User: An isoleucine on one of the target's helices has several binder side chains gathered around it. The target is the muscle fatty acid-binding protein from Entomobryomorpha, and the binder is a 72-residue minibinder.

Target: MAIVQGKYELVDSRLYDEFLKSVGAGMIERDLAWKSKPFMEYVHDHDGKWKQRTIAGVKNSEINFVPGEEFEEEFLGRKLKSKITLEGNRLIHKQRIGPVEATVTREFNGSEMVSFFQVGDTVATRVFRKIA

Starting design: MLDKEDRKILIEQKEDFREYIKKIREKIRKELEENPDDPPLKAILKEIKDELDEVEREYMAGFFEQLNKDDE

Predicted structure:
């Protein structure tokens, strides 16, 4: 809970382009993702309500979620159903993107957040440093 | 509400994005001018152009909403 809150800056990324391809991102989206250095922010409002903000080079988003409750979000111009669960120090984000399901597991340790992006046989990793 | 540093970063991102869009559009224009009779190339460039237009609309709307929501 408290270990999740904060601002995080991307410091490493591996195979993320392959993940984006696998979930259907076009060439422009993948090029922009390659050039971006996203910041992520997590805020716990009250009563288990959370905000996830992504400031990603040229794309910004905000997701309002309650762990365990399904919500709608937009990804790659498509509306999709998603759910985020909190398990100890991990946020597990499941997304149904057309015919595929992606799982993004974000592990928090107080100084870093490591994100594992999984779809099919593809596993990508992004490492974020906590900056506030 | 965006703090002052976050707002500065967002403004810089918006300007970088505008420049990116401009550069890609120019590259597409030049390729079409240099290759006027290449249907496979035209089809690919049209796909890229269509994606670029969608991305521009989505991203610029997002920048506007976030900057003005907290500032105005």
């Amino acid at each position: 809970m408290a270990i999740v809150q904060g601002k995080y800056e991307l410091v490493d990324s591996r195979l993320y382009d392959e993940f984006l391809k696998s979930v259907g991102a076009g060439m422009i989206e993948r090029d922009l993702a390659w050039k971006s250095k996203p910041f992520m922010e997590y805020v716990h409002d009250h009563d288990g309500k959370w905000k996830q903000r992504t400031i990603a080079g040229v794309k910004n988003s905000e997701i309002n979620f309650v762990p365990g409750e399904e919500f709608e979000e937009e990804f790659l111009g498509r509306k999709l159903k998603s759910k985020i669960t909190l398990e100890g120090n991990r946020l597990i984000h499941k997304q149904r993107i057309g015919p595929v399901e992606a799982t993004v597991t974000r592990e928090f340790n107080g100084s870093e957040m490591v994100s594992f992006f999984q779809v099919g046989d593809t596993v990508a990793t992004r490492v974020f440093r906590k900056i506030a | 509400m965006l703090d002052k540093e976050d707002r500065k970063i967002l403004i810089e991102q918006k300007e970088d994005f505008r420049e990116y869009i401009k550069k890609i559009r120019e590259k597409i224009r030049k390729e079409l001018e240099e290759n006027p009779d290449d249907p496979p190339l035209k089809a690919i460039l049209k796909e890229i152009k269509d994606e670029l237009d969608e991305v521009e609309r989505e991203y610029m709307a997002g920048f506007f909403e976030q900057l003005n929501k907290d500032d105005e």

How do they fit together?

Reply: Every structure and binding outcome here comes from a computer prediction, not a measurement. That isoleucine is target Ile28, met by Ile48, Glu51, Leu52 and Val55 on the binder's second helix. Target Val58, in a loop, draws in binder Phe17, Tyr59 and Phe63. Each round compares a mutation with the template, the best design so far.

User: What happens with phenylalanine in place of Tyr20?

Reply: The variant is a far poorer predicted binder. Tyr20, on the binder's first helix, lies against target Asp31, Leu32 and Lys35 and hydrogen-bonds to Asp31. With phenylalanine, the binder cannot be placed reliably. Only the hydroxyl is removed, which suggests that its hydrogen bond is important.

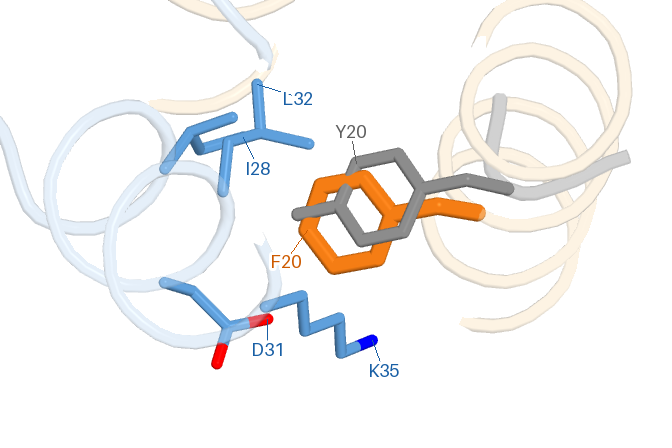
Phenylalanine (orange) in place of Tyr20 (gray), with target Ile28, Asp31, Leu32 and Lys35 in blue. Each close-up shows one of several predicted models, with close polar atoms joined by dashes; the text goes by what most predictions agree on, which may be fewer bonds.

User: And glutamine in place of Tyr59?

Reply: That makes a poorer predicted binder. From the second helix, Tyr59 hydrogen-bonds to target Glu29 and covers Leu32, Val58 and Lys59. Glutamine only grazes the last two. Binder Ile48 also loses contact with target Ile28, and binder Glu58 loses its salt bridge to target Lys59. The broad ring probably fills space that a slender amide cannot.

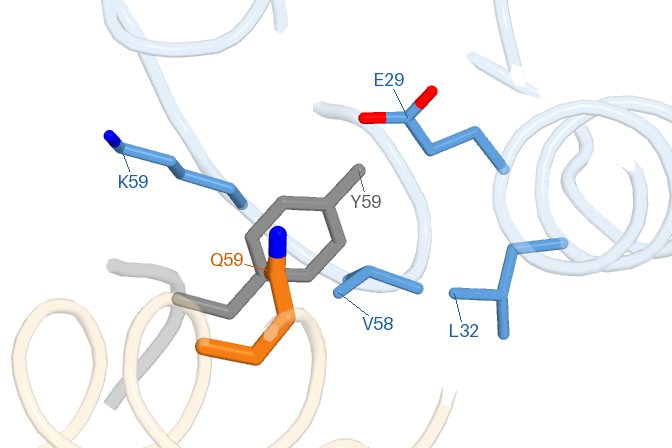
Glutamine in place of Tyr59, with target Glu29, Leu32, Val58 and Lys59.

User: What about aspartate in place of Glu51?

Reply: It is a much poorer predicted binder. Glu51 rests against target Gly26, Met27 and Ile28 and hydrogen-bonds to the backbone of Met27, Ile28 and Glu29. A target helix begins here, and the free NH groups at a helix's start suit a carboxylate. Aspartate keeps the charge but yields no dependable complex, plausibly because it is one carbon too short.

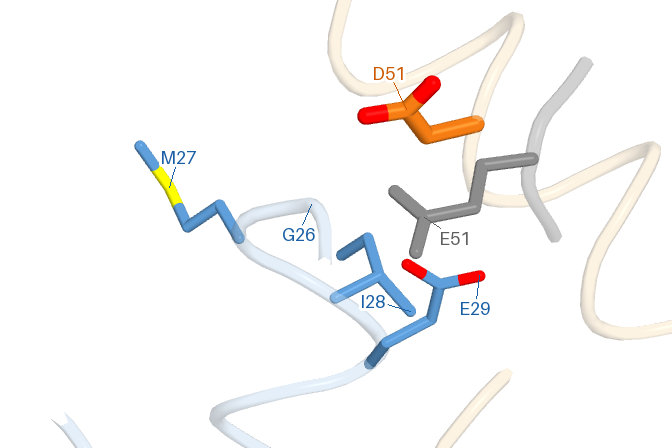
Aspartate in place of Glu51, with target Gly26, Met27, Ile28 and Glu29.

User: How does leucine in place of Ile48 fare?

Reply: The result is a poorer predicted binder. Ile48 touches both Met27 and Ile28 of the target, while leucine keeps only Ile28. The two side chains are equal in size and similarly hydrophobic, so the position of the branch seems to matter for reaching Met27.

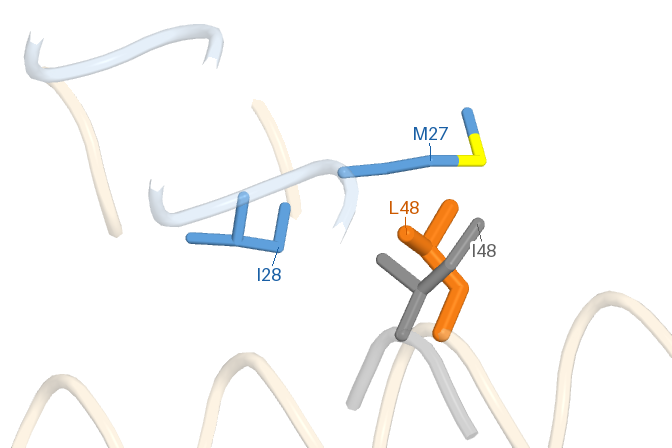
Leucine in place of Ile48, with target Met27 and Ile28.

User: And methionine in place of Phe17?

Reply: This too is a poorer predicted binder. Phe17, on the first helix, leans on target Val58. Methionine keeps that contact and adds target Leu32, but the salt bridge from binder Glu58 to target Lys59 disappears. A flexible chain may support the interface less well than a rigid ring, even while touching more of the target.

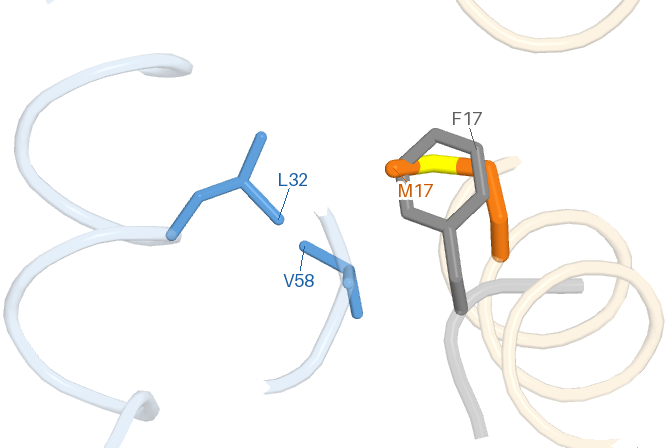
Methionine in place of Phe17, with target Leu32 and Val58.

User: What does asparagine in place of Gln13 do?

Reply: It gives a far poorer predicted binder. Gln13 extends from the first helix to sit against target Gly57 and hydrogen-bond to its backbone. With asparagine, the binder's position becomes uncertain. The amide is the same, so lost reach is the likely cause.

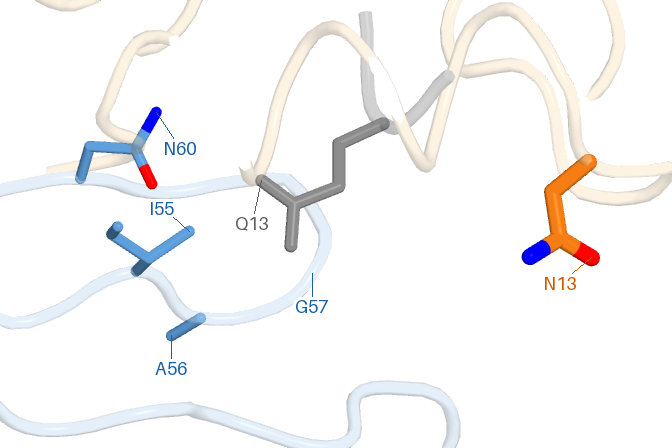
Asparagine in place of Gln13, overlaid on the template's pose, with target Ile55, Ala56, Gly57 and Asn60.

User: What about histidine in place of Leu10?

Reply: The design becomes a much poorer predicted binder. Leu10, on the first helix, only brushes target Asn60, so lost contacts hardly explain why the variant has no trustworthy placement. A rigid, polar ring may fit badly beside the target's loop.

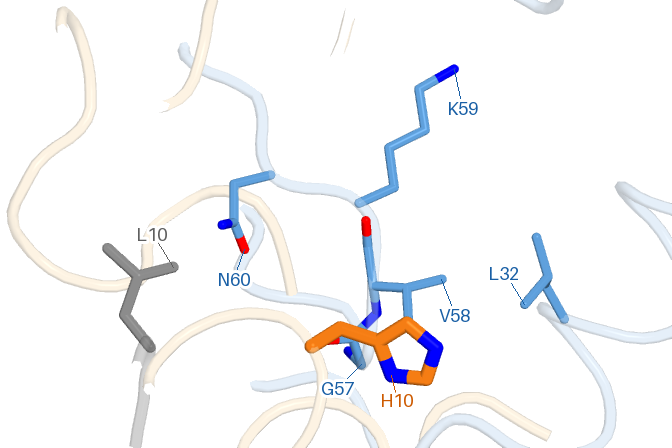
Histidine in place of Leu10, overlaid on the template's pose, with target Leu32, Gly57, Val58, Lys59 and Asn60.

User: And phenylalanine in place of Gln66?

Reply: As a predicted binder, it is about level with the template. Gln66, on the second helix, skims target Asn60. Phenylalanine settles against target Ser61, and binder Leu10 gains contact with target Ile55. These additions bring no clear advantage, and the mutation is not kept.

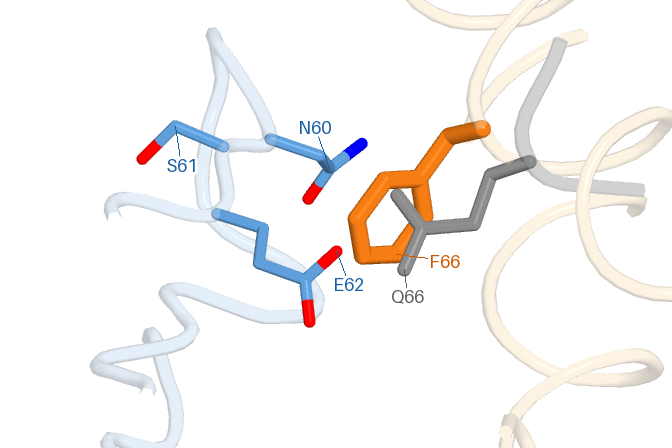
Phenylalanine in place of Gln66, with target Asn60, Ser61 and Glu62.

User: What happens with glutamate in place of Tyr59?

Reply: A far poorer predicted binder results. The ring that covers target Leu32, Val58 and Lys59 is gone, and no reliable arrangement emerges. Glutamine also lacks the ring but costs less, so the negative charge probably adds a penalty near target Glu29.

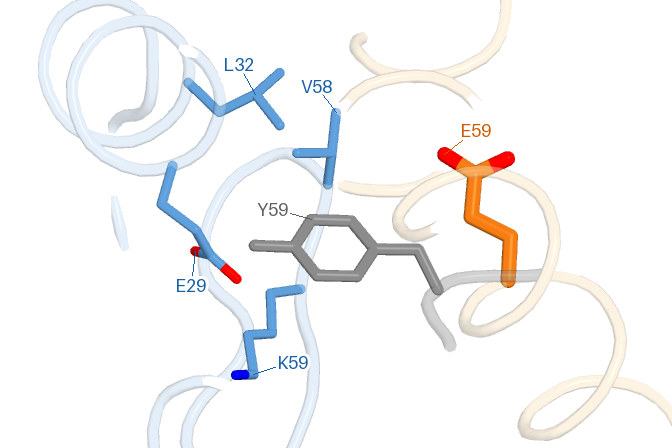
Glutamate in place of Tyr59, overlaid on the template's pose, with target Glu29, Leu32, Val58 and Lys59.

User: And aspartate in place of Gln13?

Reply: That is a much poorer predicted binder. Glutamine's hydrogen bond to target Gly57 gives way to an uncertain complex. Aspartate is short like asparagine and has no side-chain NH to donate. Both results fit a need for glutamine's length.

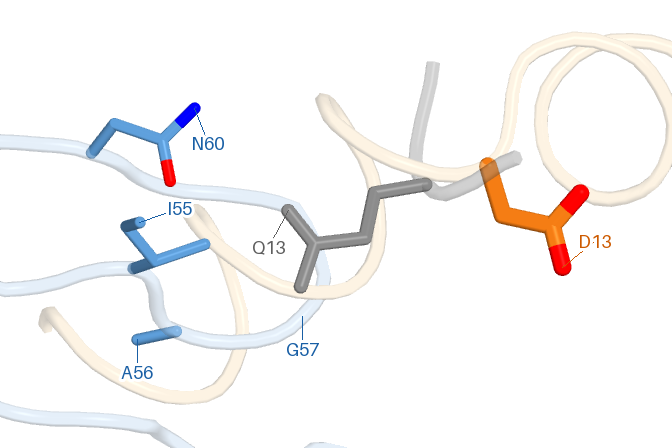
Aspartate in place of Gln13, overlaid on the template's pose, with target Ile55, Ala56, Gly57 and Asn60.

User: How about aspartate in place of Tyr20?

Reply: It makes a far poorer predicted binder, with no well-defined position on the target. Aspartate lacks the ring that lies along target Leu32 and Lys35, and it would probably repel target Asp31, the tyrosine's hydrogen-bond partner.

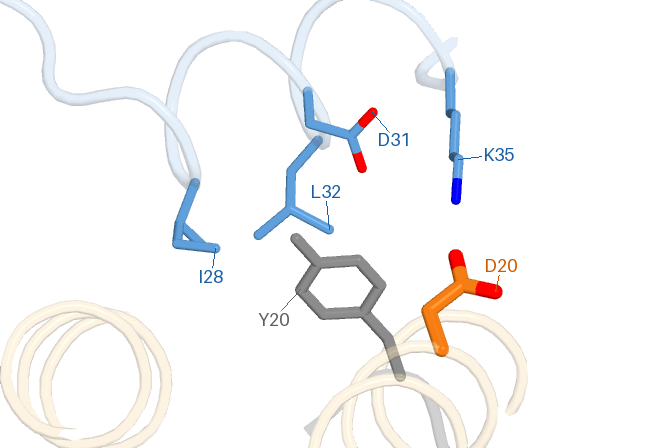
Aspartate in place of Tyr20, with target Ile28, Asp31, Leu32 and Lys35.

User: What does valine in place of Leu10 do?

Reply: It gives a better predicted binder, which becomes the template. Valine brushes target Ile55 as well as Asn60, but the larger changes lie elsewhere. Binder Asp6 now meets target Ile55, binder Tyr59 hydrogen-bonds to the backbone of target Val58, and binder Gln66 hydrogen-bonds to target Asn60. Binder Phe17 loses its contact with Val58. The smaller side chain may let the helices settle differently, which would also fit the result with the bulkier histidine.

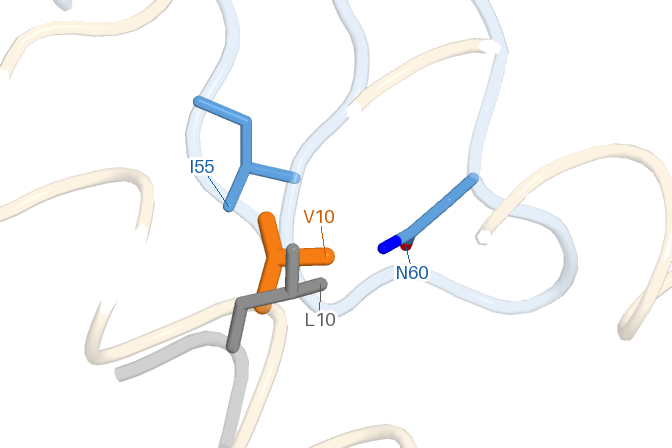
Valine in place of Leu10, with target Ile55 and Asn60.

User: And arginine in place of Ile9?

Reply: The variant is a comparable predicted binder, so the template stays. Ile9, on the first helix, lightly touches target Ile55 and Ala56. Arginine lies against target Phe39 but comes near the like charge of target Lys7. Binder Asp3 gains a salt bridge to that lysine, while binder Tyr59 loses its hydrogen bond to target Val58. The gains and losses may cancel.

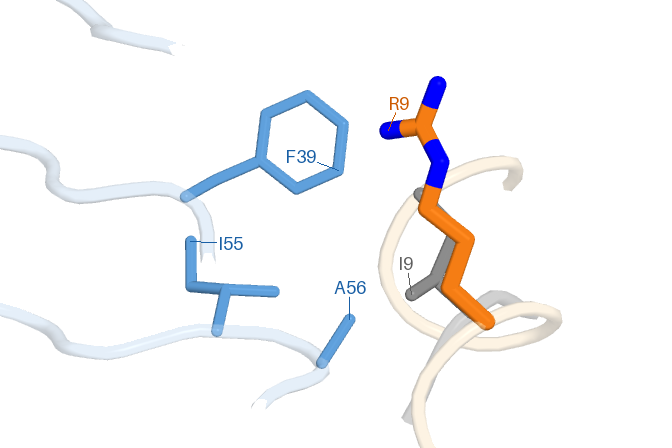
Arginine in place of Ile9, with target Phe39, Ile55 and Ala56.

User: What about methionine in place of Leu2?

Reply: This is a better predicted binder, and Met2 joins Val10 in the template. The position is in a loop at the binder's start, where neither side chain keeps steady contact with the target. Binder Asp6 is no longer near the like charge of target Glu41, but also gives up a salt bridge to target Lys7 and contact with Ile55. The contacts do not clearly explain the gain.

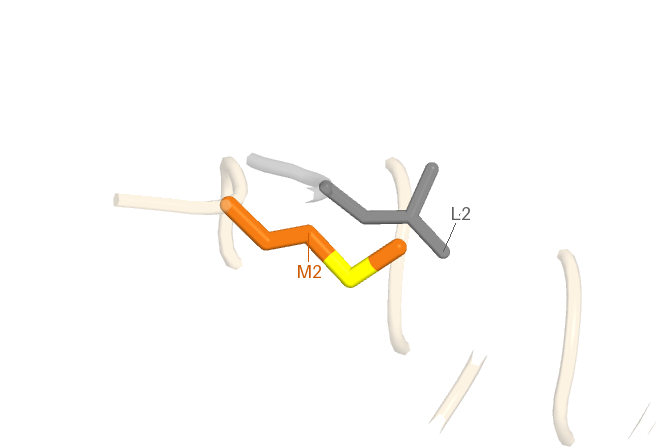
Methionine in place of Leu2, with the earlier binder overlaid on the new pose and no target residue near enough to draw.

User: How does arginine in place of Tyr20 fare?

Reply: It is a much poorer predicted binder. Arginine could in principle pair with target Asp31, yet no convincing complex forms. Together with phenylalanine and aspartate, it suggests that target Asp31, Leu32 and Lys35 call for both ring and hydroxyl.

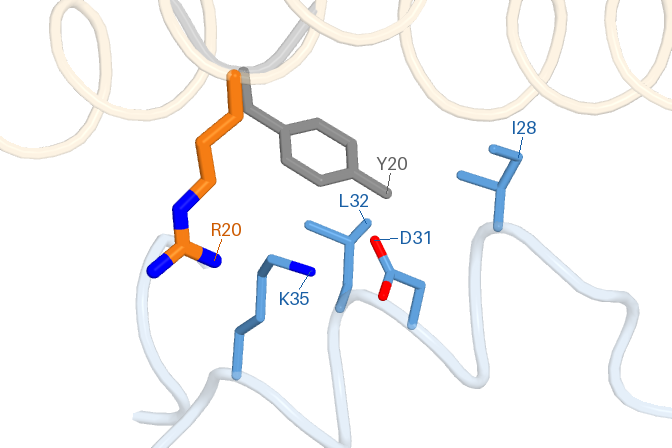
Arginine in place of Tyr20, overlaid on the template's pose, with target Ile28, Asp31, Leu32 and Lys35.

User: And arginine in place of Ile9, on the template carrying Met2?

Reply: In this round it yields a better predicted binder and is kept. Here Ile9 has no lasting target contact, whereas arginine rests on target Ile55, presumably through the hydrocarbon part of its chain. The earlier approach to target Lys7 is absent, which may explain why the same mutation fares differently.

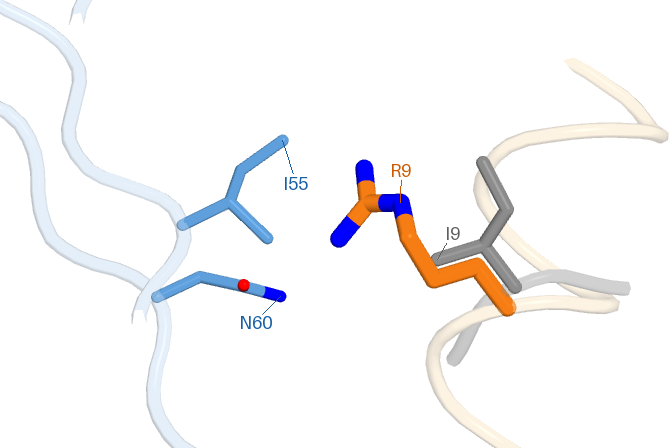
Arginine in place of Ile9, with target Ile55 and Asn60.

User: Which design is best overall?

Reply: The one with methionine in place of Leu2, arginine in place of Ile9 and valine in place of Leu10. It is a far better predicted binder than the starting design, and its interface is modelled with confidence.

Final design: MMDKEDRKRVIEQKEDFREYIKKIREKIRKELEENPDDPPLKAILKEIKDELDEVEREYMAGFFEQLNKDDE

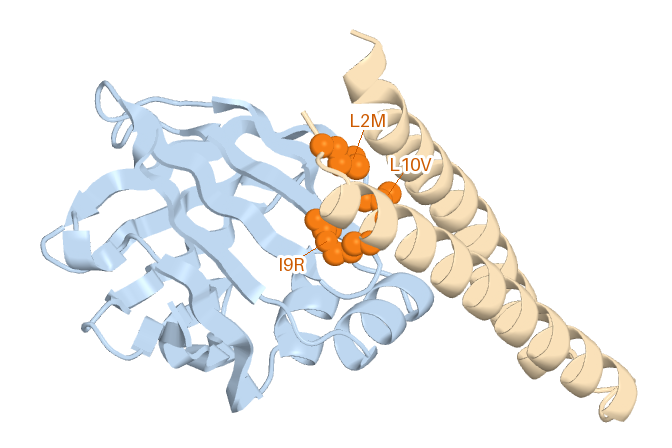
The final complex, with the target pale blue, the binder pale orange and binder Met2, Arg9 and Val10 as orange spheres.

User: What does this target want from a binder?

Reply: The predictions favor hydrophobic cover for target Ile28 and Val58, flanked by well-placed hydrogen bonds. Binder Ile48, Leu52 and Val55 surround Ile28, with isoleucine preferred to leucine at 48. The rings of binder Phe17, Tyr59 and Phe63 gather at Val58. Tyr59 no longer hydrogen-bonds to target Glu29 in the final design, so its ring may be its main contribution. Binder positions 52, 55 and 63 remain untested.

Among the binder's polar anchors, the predictions favor glutamate at 51 for the start of the target's helix, glutamine at 13 for the backbone of target Gly57, and tyrosine at 20 for target Asp31. At the edge, they prefer a compact valine at 10 and, with methionine at 2, an arginine at 9 that reaches target Ile55.

They disfavor shortening binder Gln13 or Glu51, removing the hydroxyl of Tyr20, giving up the rings at 17, 20 or 59, putting histidine at 10, and placing an acid at 20 or 59, opposite the target's own acidic residues.